Mutating a minibinder against the regulatory protein RecX

The target is RecX from Gammaproteobacteria, possibly a single domain of it: MTSQELYDHAVSLLARRDYASGELTRALSKMTENRENIDKALSRLIECGYLDDHRLITHLIDKYVRKKHGPARIKQEIRQKGFSKELIEQVLDKVDVDWYAMARELKVSKFGDEVASEAKEKNKQIRYLQYKGFSMDMIFEALS

The starting design is a minibinder of 64 residues: SDRELLRELIAAYRDVIARDIGAEAFDSLSLVEKGWRFFFQAAELGVSDETYERLNRAQDELEQ

The site on RecX is mostly helical and rich in basic residues: Arg73, Lys110, Lys120, Lys124, Arg127 and Lys132. With them lie the aromatic Tyr128 and Tyr131, the polar Gln76 and Gln130, the small Ala72 and, in a loop, Gly133. All structures and outcomes here are model predictions, not experimental results.

Each variant carries two mutations in the binder and is compared with the reference, the best design so far. The first reference is the starting design, which the model cannot place reliably on RecX.

1. The mutations p.Asp49Leu and p.Gln59Ile put aliphatic side chains at two polar positions in binder helix 4, neither with known contacts. Predicted binding strength seems lower than for the reference. The variant has no reliable placement either, so contacts cannot explain the loss.

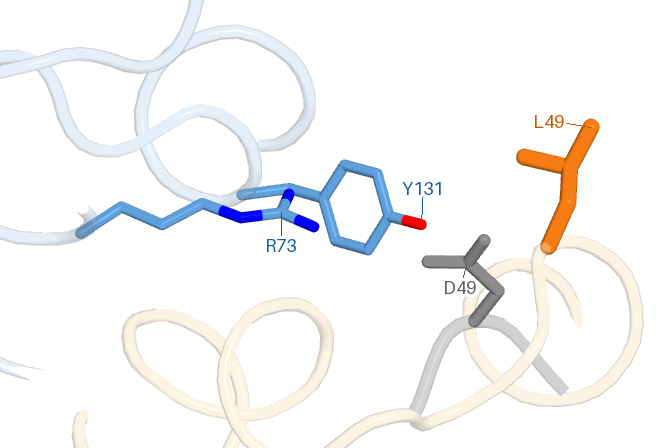
Binder mutation p.Asp49Leu is shown with RecX Arg73 and Tyr131, with the old side chain gray, the new one orange and target residues blue. Dashes in these pictures mark polar contacts in a single prediction; a bond that most other predictions lack is treated as absent in the text.

2. In helix 3, p.Trp36Leu and p.Ala43Gly shrink two residues whose partners are undefined. Given this pair, the model would expect unaltered binding, and the reference stays. The binding mode remains uncertain, but the indole and the methyl group appear dispensable here, unless their effects cancel.

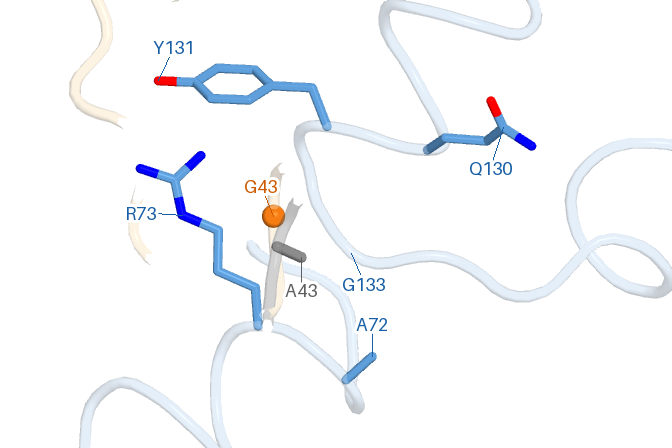
Mutation p.Ala43Gly is shown with RecX Ala72, Arg73, Gln130, Tyr131 and Gly133.

3. The mutation p.Trp36His puts a smaller, more polar ring in helix 3, and p.Gln59Lys adds a positive charge to helix 4. Neither old residue has assignable contacts. By the model's reckoning, this variant is a weaker binder than the reference. Lysine may suit a basic target poorly, although no dependable structure supports that inference.

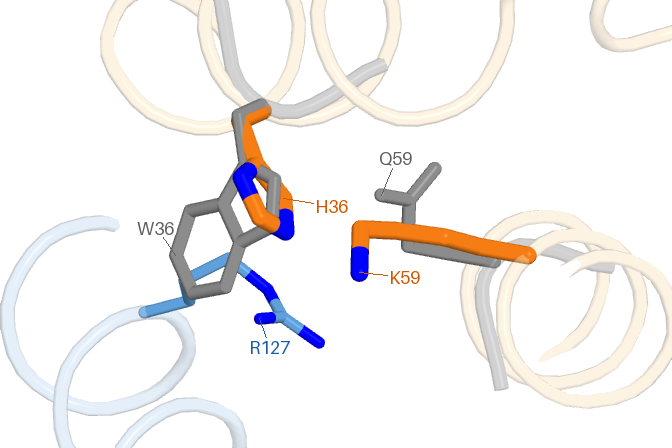
Mutations p.Trp36His and p.Gln59Lys appear with RecX Arg127, the old binder overlaid on the new pose.

4. With the reference's contacts still unknown, p.Ala43Val adds a β-branched side chain to helix 3 and p.Glu63Gln neutralizes an acid near the end of helix 4. The pair reduces predicted affinity for the target. No clear interface emerges, but valine's low helix propensity and the lost negative charge are both plausible causes.

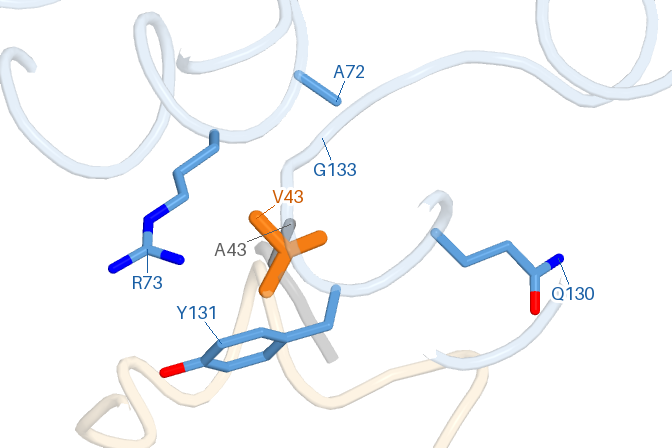
Mutation p.Ala43Val is shown with RecX Ala72, Arg73, Gln130, Tyr131 and Gly133.

5. The mutations p.Phe40Trp and p.Gln59Trp install bulky indoles in helices 3 and 4, at positions without established partners. Computed binding strength seems lower than for the reference, and the geometry stays unresolved. This is the third unfavorable variant to replace Gln59, though always alongside another mutation.

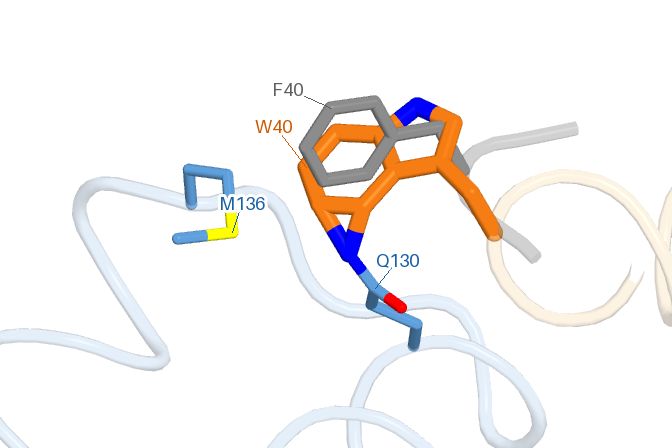
Mutation p.Phe40Trp is shown with RecX Gln130 and Met136.

6. Helix 3 gains an acid through p.Ala43Asp, while helix 4 loses one through p.Asp60Gln. What the old residues touch is uncertain. The model expects binding to be unaltered, so neither mutation is kept. The conserved net charge may be relevant, but the modelled complex is too doubtful to say.

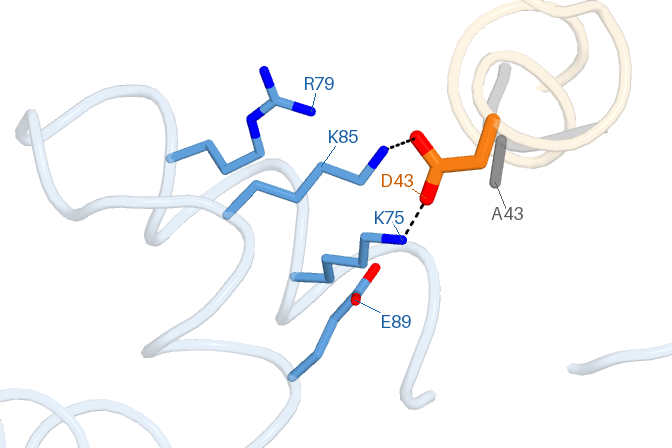
Mutation p.Ala43Asp appears with RecX Lys75, Arg79, Lys85 and Glu89, the old binder overlaid on the new pose.

7. The mutation p.Ser28Ala removes a hydroxyl from helix 2, and p.Asn56Thr exchanges an amide for a β-branched alcohol in helix 4, again with no prior contacts to go on. By the model's reckoning, the variant binds more weakly than the reference. Threonine may sit poorly in the helix, but there is no trustworthy interface to examine.

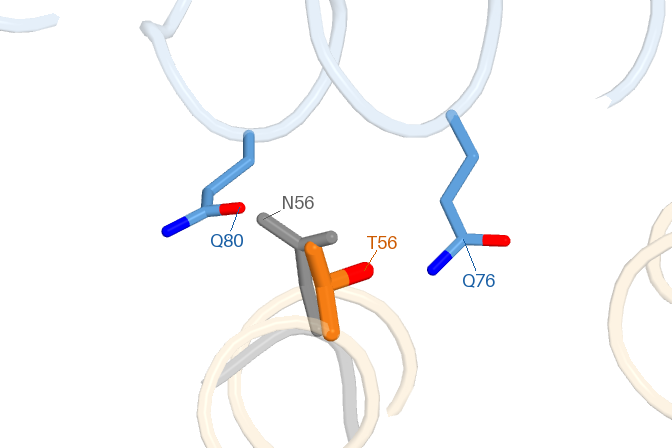
Mutation p.Asn56Thr appears with RecX Gln76 and Gln80, the old binder overlaid on the new pose.

8. Two aromatic residues of undetermined role change: p.Phe40Glu puts an acid in helix 3, and p.Tyr52Phe removes a hydroxyl from helix 4. The pair is about neutral with respect to predicted affinity and is not carried forward. This variant can, however, be placed on the target. Binder Phe52 rests against RecX Arg127, Tyr128 and Tyr131, while binder Glu40 only grazes RecX Gln130. A ring at position 52 probably suits the flat faces of these tyrosine and arginine side chains.

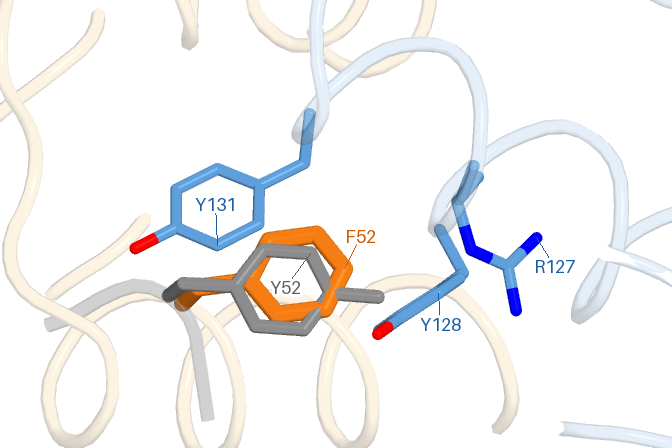
Mutation p.Tyr52Phe is shown with RecX Arg127, Tyr128 and Tyr131.

9. Back in the unplaced starting design, p.Phe39Tyr adds a hydroxyl in helix 3 and p.Val47Phe enlarges a residue in the following loop. Modelled binding strength seems lower than for the reference. Burying a hydroxyl or crowding the loop could be costly, but the structure is too uncertain to show either.

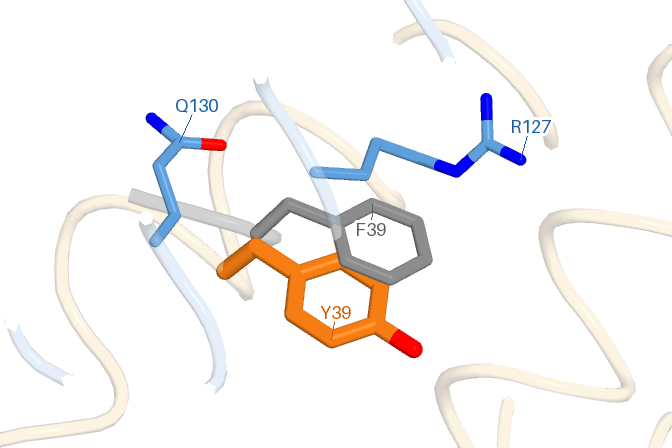
Mutation p.Phe39Tyr is shown with RecX Arg127 and Gln130.

10. In helix 4, p.Tyr52Gln removes a ring and p.Glu63Lys reverses a charge, at positions whose partners in the reference are unknown. Given these mutations, the model would expect diminished binding. It finds no convincing arrangement. Glutamine may fail to supply the aromatic packing seen in variant 8, and lysine may be repelled by the basic site.

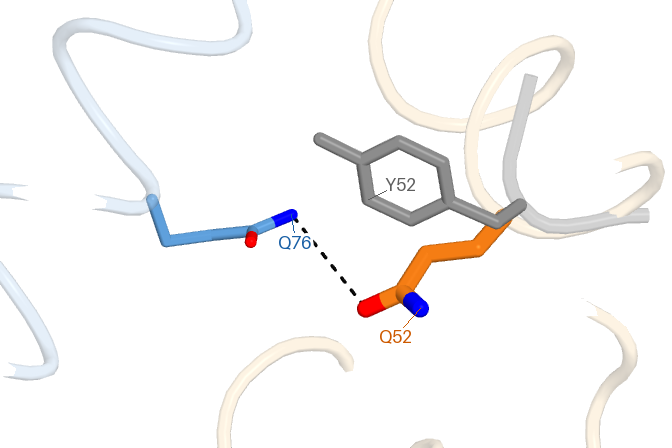
Mutation p.Tyr52Gln appears with RecX Gln76, the old binder overlaid on the new pose.

11. The mutation p.Ser48Thr adds a methyl group in the loop before helix 4, and p.Glu63Asp shortens an acid in that helix. Neither original has defined contacts. By the model's reckoning, the variant is about as good a binder as the reference, which is retained. Its placement is unsettled, but keeping the hydroxyl and the charge may account for the tolerance.

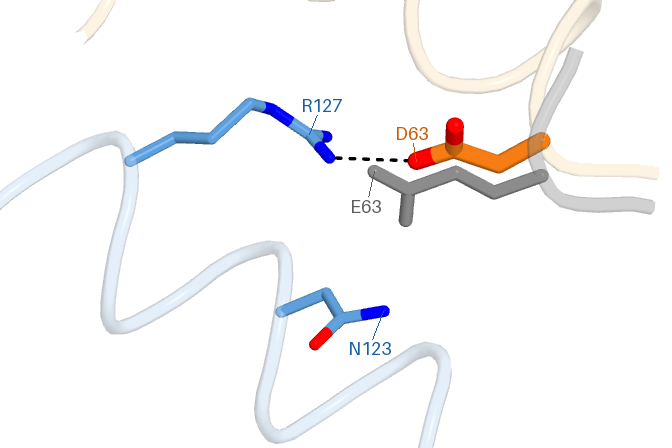
Mutation p.Glu63Asp is shown with RecX Asn123 and Arg127.

12. The mutations p.Asp49Ile and p.Asp60Tyr replace two helix 4 acids, their partners undetermined, with larger uncharged residues. Together they reduce predicted affinity. No contacts can be assigned, but losing two negative charges plausibly lessens attraction to the site. The result echoes variant 1, which also makes position 49 aliphatic.

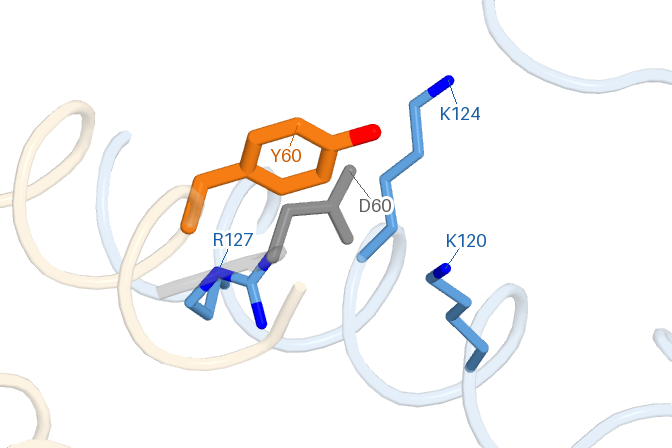
Mutation p.Asp60Tyr is shown with RecX Lys120, Lys124 and Arg127.

13. The helix 3 mutation p.Ala43Gly returns with p.Glu63Tyr in helix 4, the old contacts still unknown. Predicted binding strength seems lower than for the reference, with no settled binding mode. Because glycine is tolerated in variant 2, suspicion falls on position 63. All three variants lacking an acid there fare worse, whereas the aspartate variant holds level.

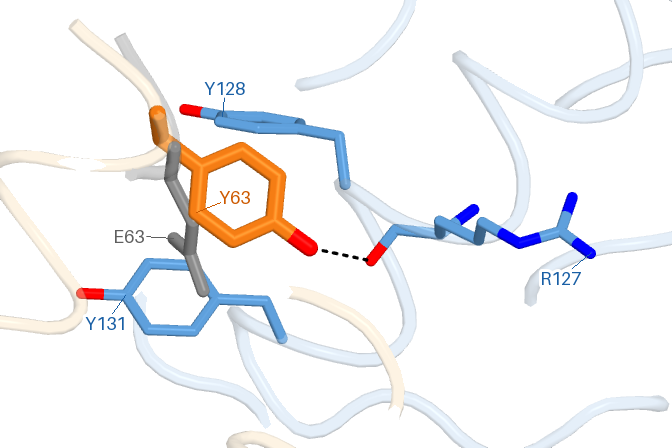
Mutation p.Glu63Tyr appears with RecX Arg127, Tyr128 and Tyr131, the old binder overlaid on the new pose.

14. About a turn apart in helix 3, p.Phe40Gln replaces a ring with an amide and p.Ala43Leu extends a nonpolar side chain. Neither old residue has an identifiable partner. Given this pair, the model would expect greatly improved binding, and the variant becomes the reference. Binder Leu43 nestles against RecX Ala72, Arg73, Gln76 and Tyr131, with a backbone hydrogen bond to Gln76, while binder Gln40 merely brushes RecX Gln130. Leucine probably offers a nonpolar reach that glycine, alanine, valine and aspartate lack. Removing Phe40 may also help, since both variants with a polar residue there adopt a defined position, so the credit cannot be divided.

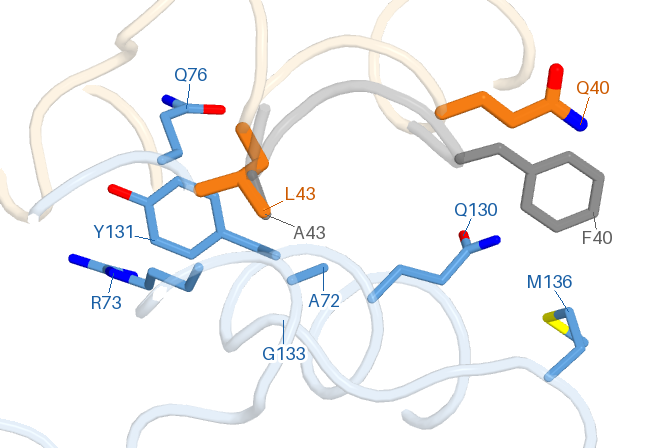
Mutations p.Ala43Leu and p.Phe40Gln are shown with RecX Ala72, Arg73, Gln76, Gln130, Tyr131, Gly133 and Met136.

15. In the new reference, p.Ser30Pro alters a loop residue with no persistent target contact, and p.Asn56Ser shortens a helix 4 residue that hydrogen-bonds to RecX Arg127. By the model's reckoning, the variant is a stronger binder, and both mutations are carried forward. Ser56 keeps a hydrogen bond to Arg127 and adds one involving the backbone. Elsewhere, binder Ala42 now meets RecX Tyr131, and binder Glu53 forms a salt bridge with RecX Lys110. Serine, smaller than asparagine and unbranched unlike the threonine of variant 7, may let the helix settle closer. Proline may also contribute by stiffening its loop.

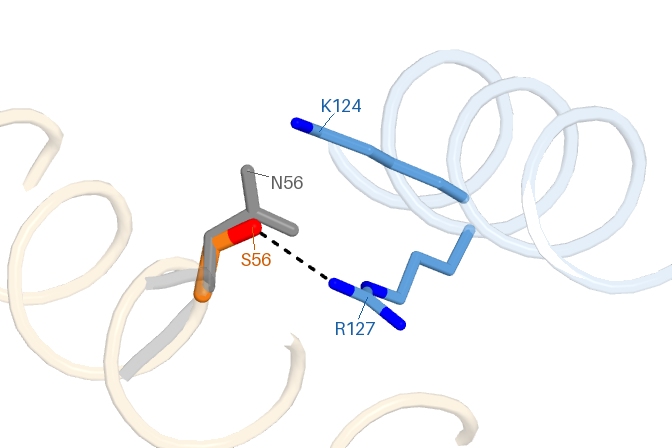
Mutation p.Asn56Ser is shown with RecX Lys124 and Arg127.

16. In helix 3, p.Trp36Leu replaces an indole that makes no lasting target contact, and p.Glu44His replaces an acid that skims RecX Gln76. The pair enhances predicted affinity, and the variant becomes the reference. Binder Leu36 lightly touches RecX Arg127, and His44 keeps only the glancing contact with Gln76. Such marginal contacts do not explain the gain. Since p.Trp36Leu also occurs in the neutral variant 2, any benefit from it may depend on the surrounding sequence.

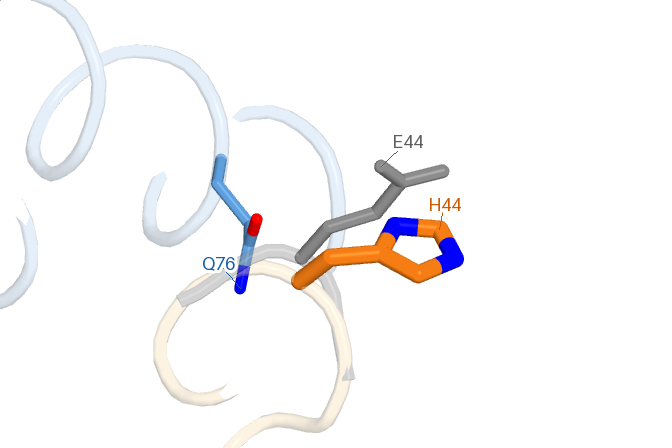
Mutation p.Glu44His is shown with RecX Gln76.

Variant 16 is the best design overall, with a confidently modelled interface and far better predicted binding than the start. It carries p.Ser30Pro, p.Trp36Leu, p.Phe40Gln, p.Ala43Leu, p.Glu44His and p.Asn56Ser.

Its sequence is: SDRELLRELIAAYRDVIARDIGAEAFDSLPLVEKGLRFFQQALHLGVSDETYERLSRAQDELEQ

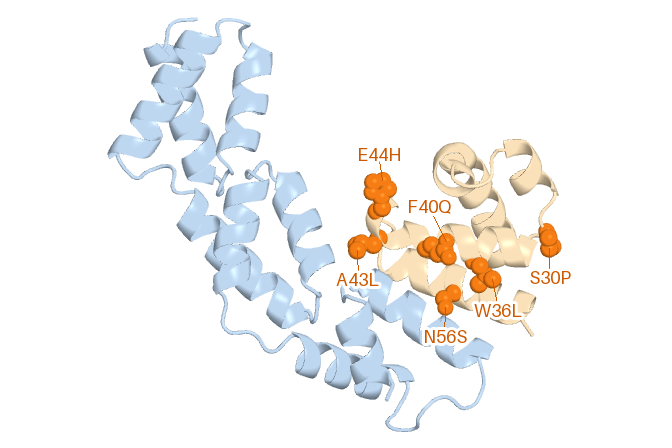
The final complex shows RecX in pale blue and the binder in pale orange, with side chains that differ from the start as orange spheres.

Against RecX, the predictions favor a nonpolar center built around target Tyr131. At binder position 43 they favor leucine, which also reaches target Ala72, Arg73 and Gln76, paired with polar glutamine at position 40. At position 52 they favor an aromatic ring: Tyr52 lies against target Tyr128 and Tyr131 and hydrogen-bonds to the backbone of Arg127 and Tyr128. Binder Phe39 and Ala42 add packing against target Arg127 and Tyr131, respectively, and binder loop residues Val47 and Ser48 make backbone hydrogen bonds with Tyr131.

Around this center, the predictions favor a small hydrogen-bonding residue at position 56 and acids along helix 4. Binder Asp49 forms salt bridges with target Arg73 and Lys132, Glu53 with Lys110, Asp60 with Lys124 and Arg127, and Glu63 with Arg127. They disfavor variants that make position 49 aliphatic, lose the ring at 52, replace Gln59 or remove the acid at 63. Because every mutation is made in a pair, each preference at a single position remains an inference.